A binder for this site on the TonB family protein of Pistricoccus aurantiacus has to cover a helix with mixed chemistry: leucines and alanines lie among arginines and aspartates, with a polar loop nearby. The problem is to bury the nonpolar surface without stranding the charges around it. All structures and binding effects described here come from a structure prediction model, not from laboratory measurements.

Target sequence: MQPHDEPLRDSLTRAARDRYIADWTRRVEDIGNRRYPAPAHLAGQLRIRVVIRPDGQLAQAEVIQSSGHPELDRAALNAVEAAAPYRPFDQGLAGLERLEFTRTWRFGKGNNFGVH

Starting minibinder, 79 residues: SIEEEAKDYMEMLLEELEEAFKEGDKEAMKGLAIAIQYLLKALYGKPSKELAYFLASGSDEEAKYYAKKFIKRAKSFLQ

Predicted complex (target, then binder):
Amino acid sequence: MQPHDEPLRDSLTRAARDRYIADWTRRVEDIGNRRYPAPAHLAGQLRIRVVIRPDGQLAQAEVIQSSGHPELDRAALNAVEAAAPYRPFDQGLAGLERLEFTRTWRFGKGNNFGVH
Amino acid sequence: SIEEEAKDYMEMLLEELEEAFKEGDKEAMKGLAIAIQYLLKALYGKPSKELAYFLASGSDEEAKYYAKKFIKRAKSFLQ
């Protein structure tokens, strides 16, 4: 534990992490909506765990909570995989060996989906 | 020092925010502004109320107004 520097370091990492995930979300939503639109008759949500390496390569994408519809789960995974590689880590993430996060994928409002 | 790292990072985010502002890319601006706000709090204890107004804006003109004010205020800490 690094005394005195930890709160500011944590804030820097949080700022960099949140910015990265926001950019990631935009990219995946754009690709998913353009290439993998939801079938009009299906709606649902799922959760995907994502692991990204410092060079921006996708290390893992895993459905950890299914929508109950294999077609929707596959469409979400396809979007995540097709959007790779992502932006390399910036200086705010320079000390991380990987970035892991979970996002909720929702389908069904019109032909659009959102990542949360 | 960690302070210098954080200031350098905020400067980089501000540069990107200015580019997003010129392009009118409101979604990119939101993510960048939120990150900058964290750093304003952490470095100076002075988050900007202009962020909340920007995020709550209902028109493009209102959004541009508050984004411009947020950028000016954040830049003032880096001089």

The binder meets the target with its first two helices. Each mutant is made from the running best and compared with it.

A28H, in binder helix 2, comes out ahead in the prediction. The alanine only grazes target R26, whereas histidine rests against target A22 and R26 and hydrogen-bonds to D23 and R26. Binder Y9, M12 and E16 also gain packing against target R19, while Y9 leaves target G92. A longer polar side chain probably suits this charged edge. H28 is carried forward.

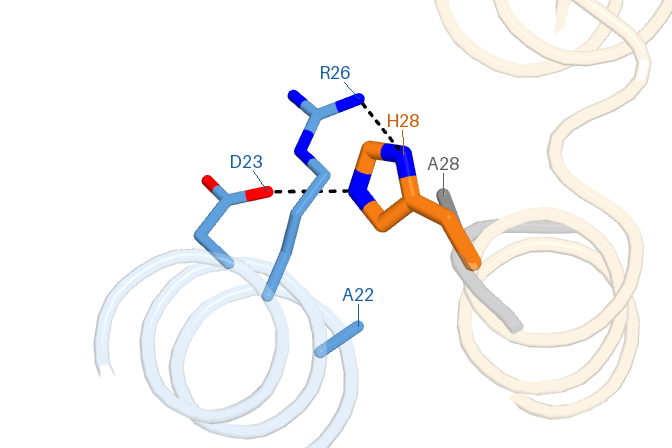
A28H near target A22, D23 and R26, with the old binder laid onto the new pose (old side chain gray, new orange, target residues blue). These views use one predicted model apiece and draw its polar contacts as dashes; the description keeps to bonds found in a majority of the models.

L13W, in helix 1, is inferior by the score. Leucine lies against target R19, and tryptophan extends that contact to A15 and A16. Binder Y9 gains backbone hydrogen bonds to target Q91 and G92 but loses A16 and R19, and binder M12 loses R19 too. The large ring may be displacing its neighbours.

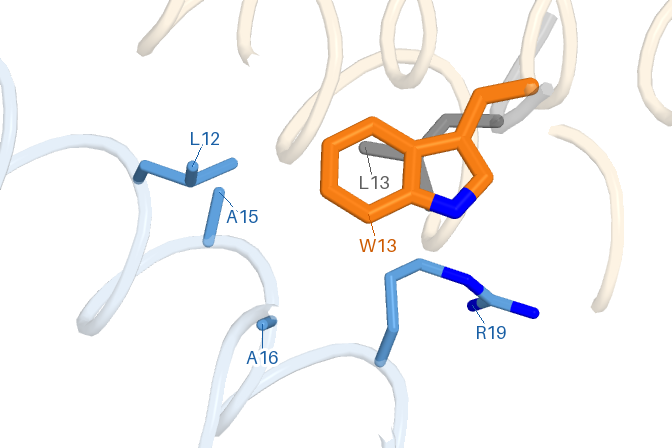
L13W with target L12, A15, A16 and R19.

I2R, at the start of helix 1, is predicted to be damaging. Isoleucine fits against target D5, L8 and R9; arginine keeps L8 and R9 but gives up D5. Placing a positive charge beside target R9 may add to the cost.

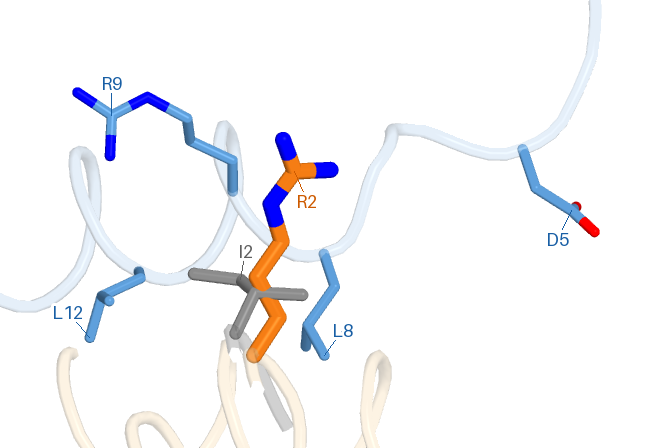
I2R with target D5, L8, R9 and L12.

I2S falls far behind in the prediction. Serine retains only target L8, and binder Y9, M12 and E16 all stop packing against target R19. Together, the two substitutions suggest that this position needs nonpolar bulk, which arginine's long stem partly supplies and serine cannot.

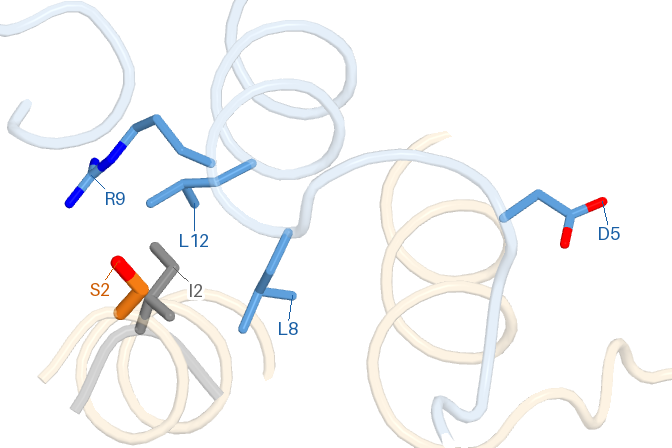
I2S beside target D5, L8, R9 and L12.

A6R, in helix 1, is predicted to be severely damaging. The alanine sits directly against target L8, and with arginine there the model finds no reliable placement for the binder. A long charged chain probably cannot fit where the helices approach so closely.

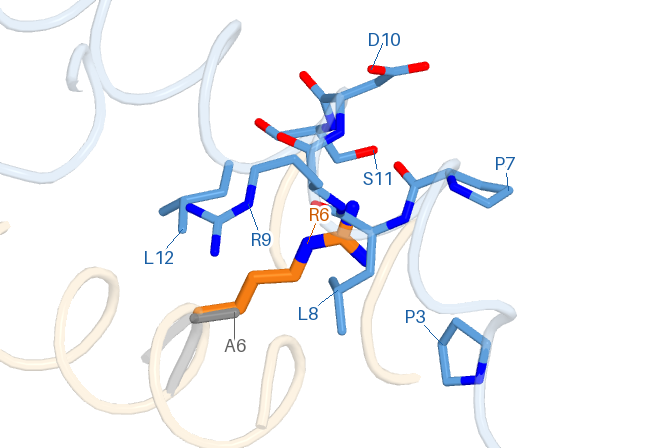
The A6R mutant laid onto the earlier design's pose, with target P3, P7, L8, R9, D10, S11 and L12.

E5I, also in helix 1, comes out behind. Glutamate forms a salt bridge with target R9, while isoleucine merely brushes target L12 and Q91. Binder I2 also loses target D5. The mutant seems to surrender a charge pair for very little nonpolar burial.

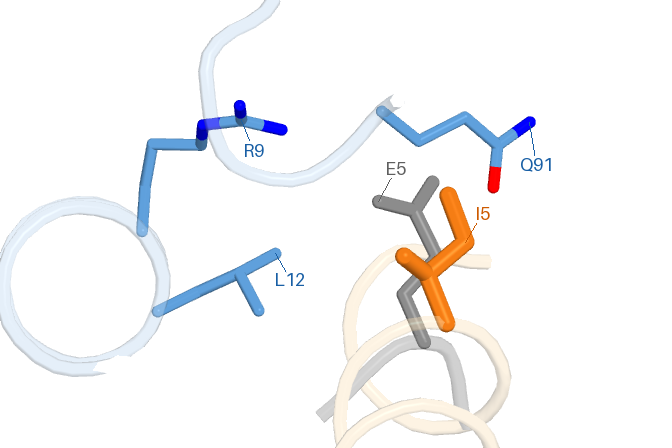
E5I with target R9, L12 and Q91.

By the score, L32V in helix 2 is far inferior. Both side chains make only marginal contact with target R19, so the direct contact does not explain the drop. Binder Y9, M12 and E16 do lose their packing on that arginine, which hints that leucine supports the surrounding arrangement. Valine is also generally less favourable in a helix.

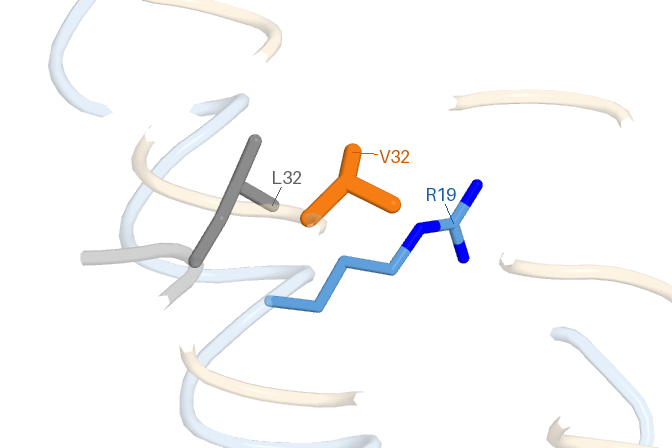
L32V next to target R19.

E3A, in helix 1, trails the running best in the prediction. Glutamate and alanine both just skim target L8, and nothing shifts elsewhere. The contacts leave this result unexplained.

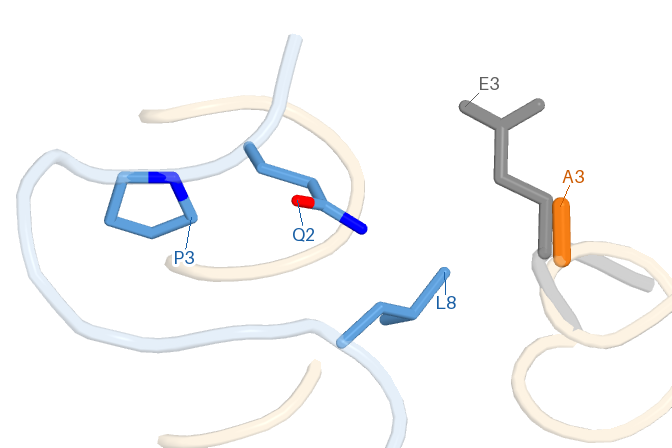
E3A with target Q2, P3 and L8.

L13A is far inferior by the score. Alanine hardly reaches target R19, against which leucine packs, and a new hydrogen bond from binder Y9 to R19 does not compensate. Since tryptophan also loses here, a medium-sized hydrophobic residue appears to fit best, plausibly against the arginine's nonpolar stem.

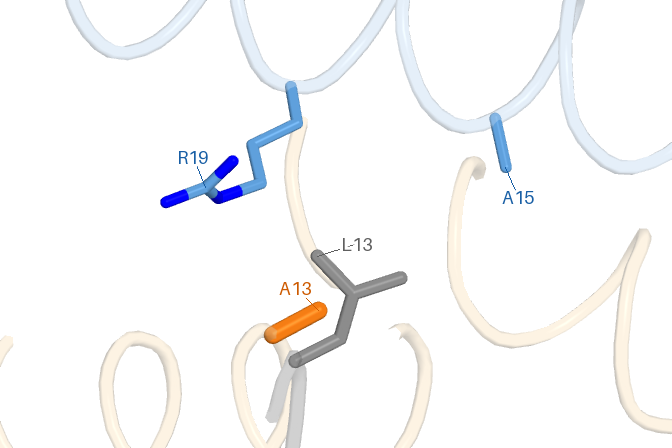
L13A with target A15 and R19.

For Y9V, in helix 1, the predicted damage is large. Tyrosine spans target L12, A16 and R19 on the helix and D90 in the loop, hydrogen-bonding to D90. With valine, no trustworthy complex emerges. It has neither the ring's reach nor the hydroxyl, so it presumably cannot link these two parts of the target.

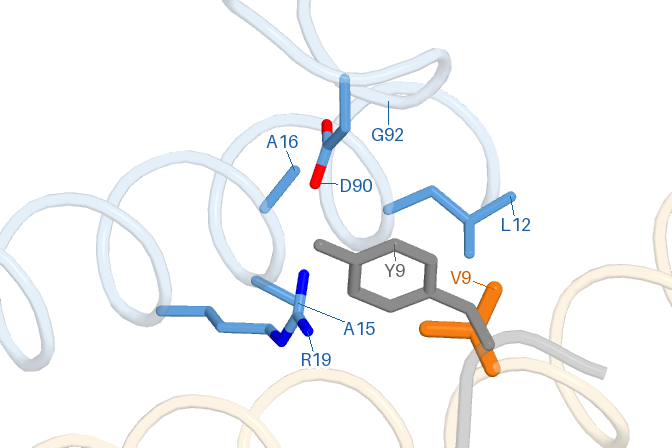
Y9V with target L12, A15, A16, R19, D90 and G92.

L32Q comes out far behind in the prediction. Glutamine actually engages target R19 more than leucine does, with both packing and a hydrogen bond. However, binder Y9 loses target R19 and binder H28 loses target A22. As with valine, the inference is that leucine's shape and nonpolar character help position its neighbours, and an added hydrogen bond does not replace that.

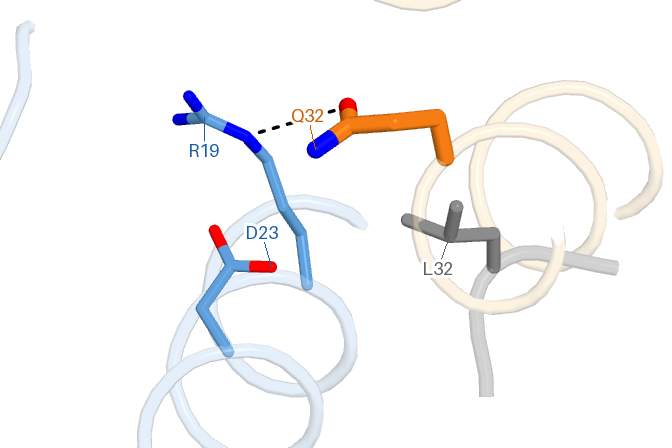
L32Q with target R19 and D23.

A6F is predicted to be strongly damaging. Phenylalanine extends alanine's contact with target L8 to S11 and L12, but binder Y9 and M12 gain contacts with the target loop and, along with binder E16, stop packing on target R19. Bulk here may wedge the helix into a different position, consistent with the arginine result.

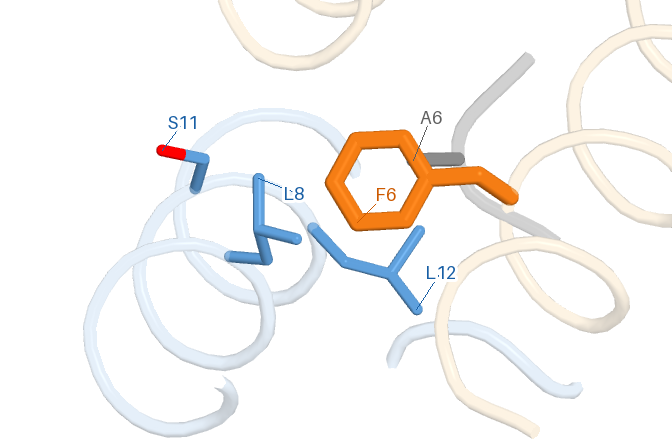
A6F with target L8, S11 and L12.

I34N, in helix 2, is predicted to be tolerated, finishing about level with the running best. Either residue only grazes target D18, so the interface probably asks little of this position. The substitution is not kept.

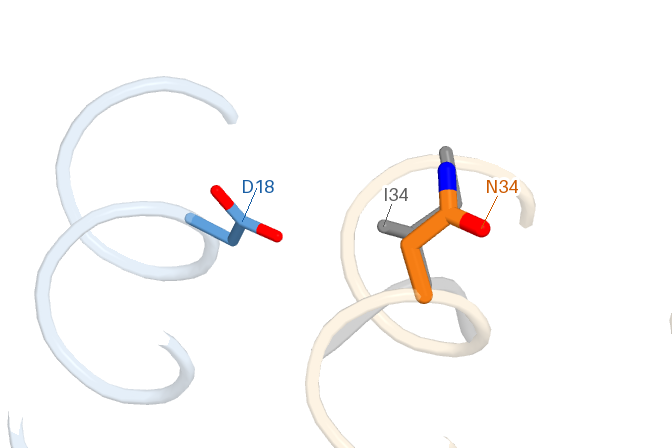
I34N next to target D18.

A42T, further along helix 2, is inferior by the score. Alanine lightly touches target L8 and S11. Threonine presses against both and hydrogen-bonds to S11, which binder L39 now contacts too. Crowding, or the cost of a beta-branched residue in a helix, may outweigh these additions.

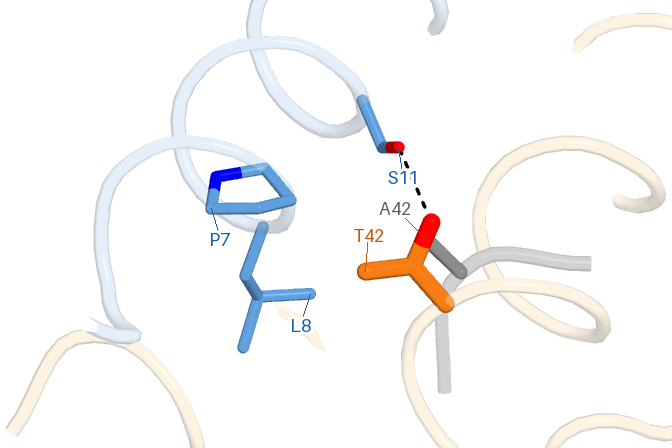
A42T with target P7, L8 and S11.

A42G is predicted to be advantageous. Glycine has the same faint contact with target L8 and S11 as alanine, so the contacts offer no explanation. The order of glycine, then alanine, then threonine does suggest that less bulk suits this spot. G42 joins H28 in the running best.

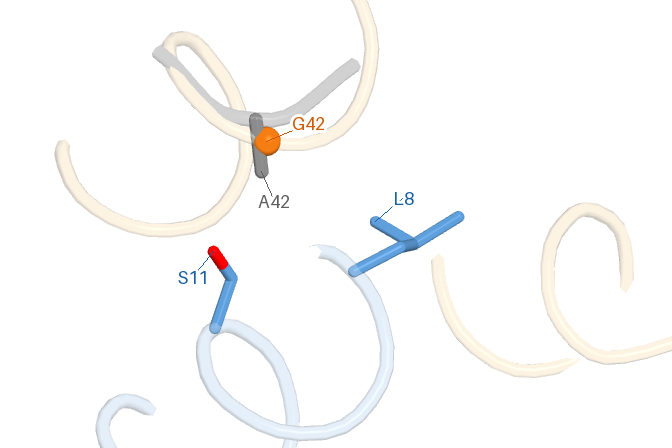
A42G with target L8 and S11.

K49E, in helix 3, leaves the score essentially unchanged. Neither residue makes a lasting contact with the target, which is probably why reversing the charge matters so little. The binder keeps K49.

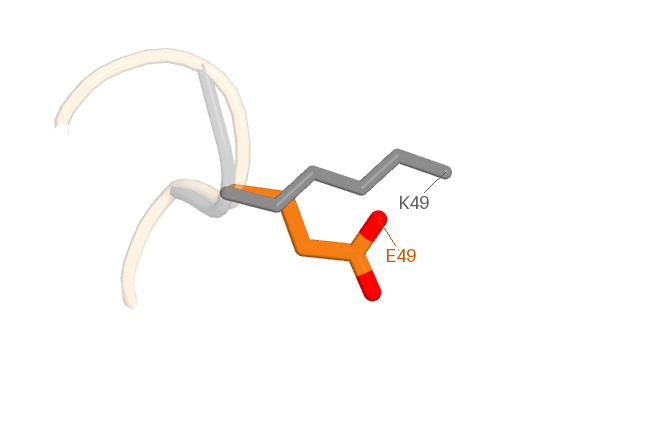
K49E, with no target residue close enough to be drawn.

The best design overall is A28H/A42G, which is far superior to the start by the score and has a confidently predicted interface.

Its sequence: SIEEEAKDYMEMLLEELEEAFKEGDKEHMKGLAIAIQYLLKGLYGKPSKELAYFLASGSDEEAKYYAKKFIKRAKSFLQ

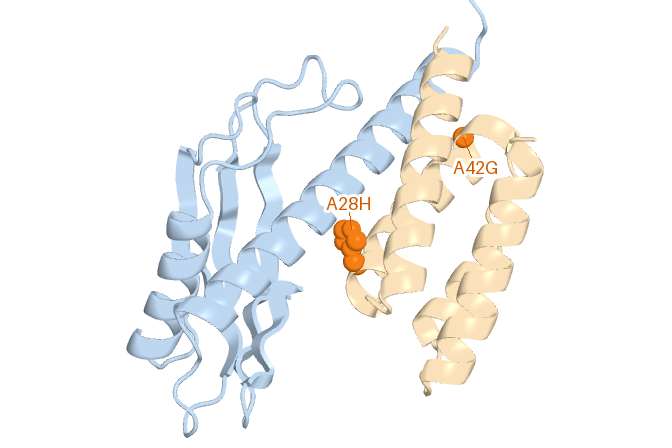
The whole final complex, with the target pale blue, the binder pale orange and the A28H/A42G positions as orange spheres.

The predictions favor a binder that covers the target's L8, L12 and A15 with nonpolar side chains, here binder I2, A6, A35, L39 and L43, although the last three were never varied. Binder position 2 needs hydrophobic bulk, while positions 6 and 42 do best small, as alanine and glycine respectively. Tyrosine at position 9 ties the target helix to D90 in the loop. Around target R19, the favored arrangement has leucines at binder positions 13 and 32, with binder M12 packing alongside and E16 supplying a salt bridge. At the edges, the predictions prefer histidine at binder position 28, facing target A22, D23 and R26, and glutamates at binder positions 3 and 5.

What they disfavor is bulk at binder positions 6 and 42, shortened side chains at 2, 9, 13 and 32, an oversized ring at 13, and polar replacements at 2 and 32. Extra contacts alone are a poor guide: L13W, L32Q, A6F and A42T each touch the target more at the substituted position, yet all come out behind in the prediction.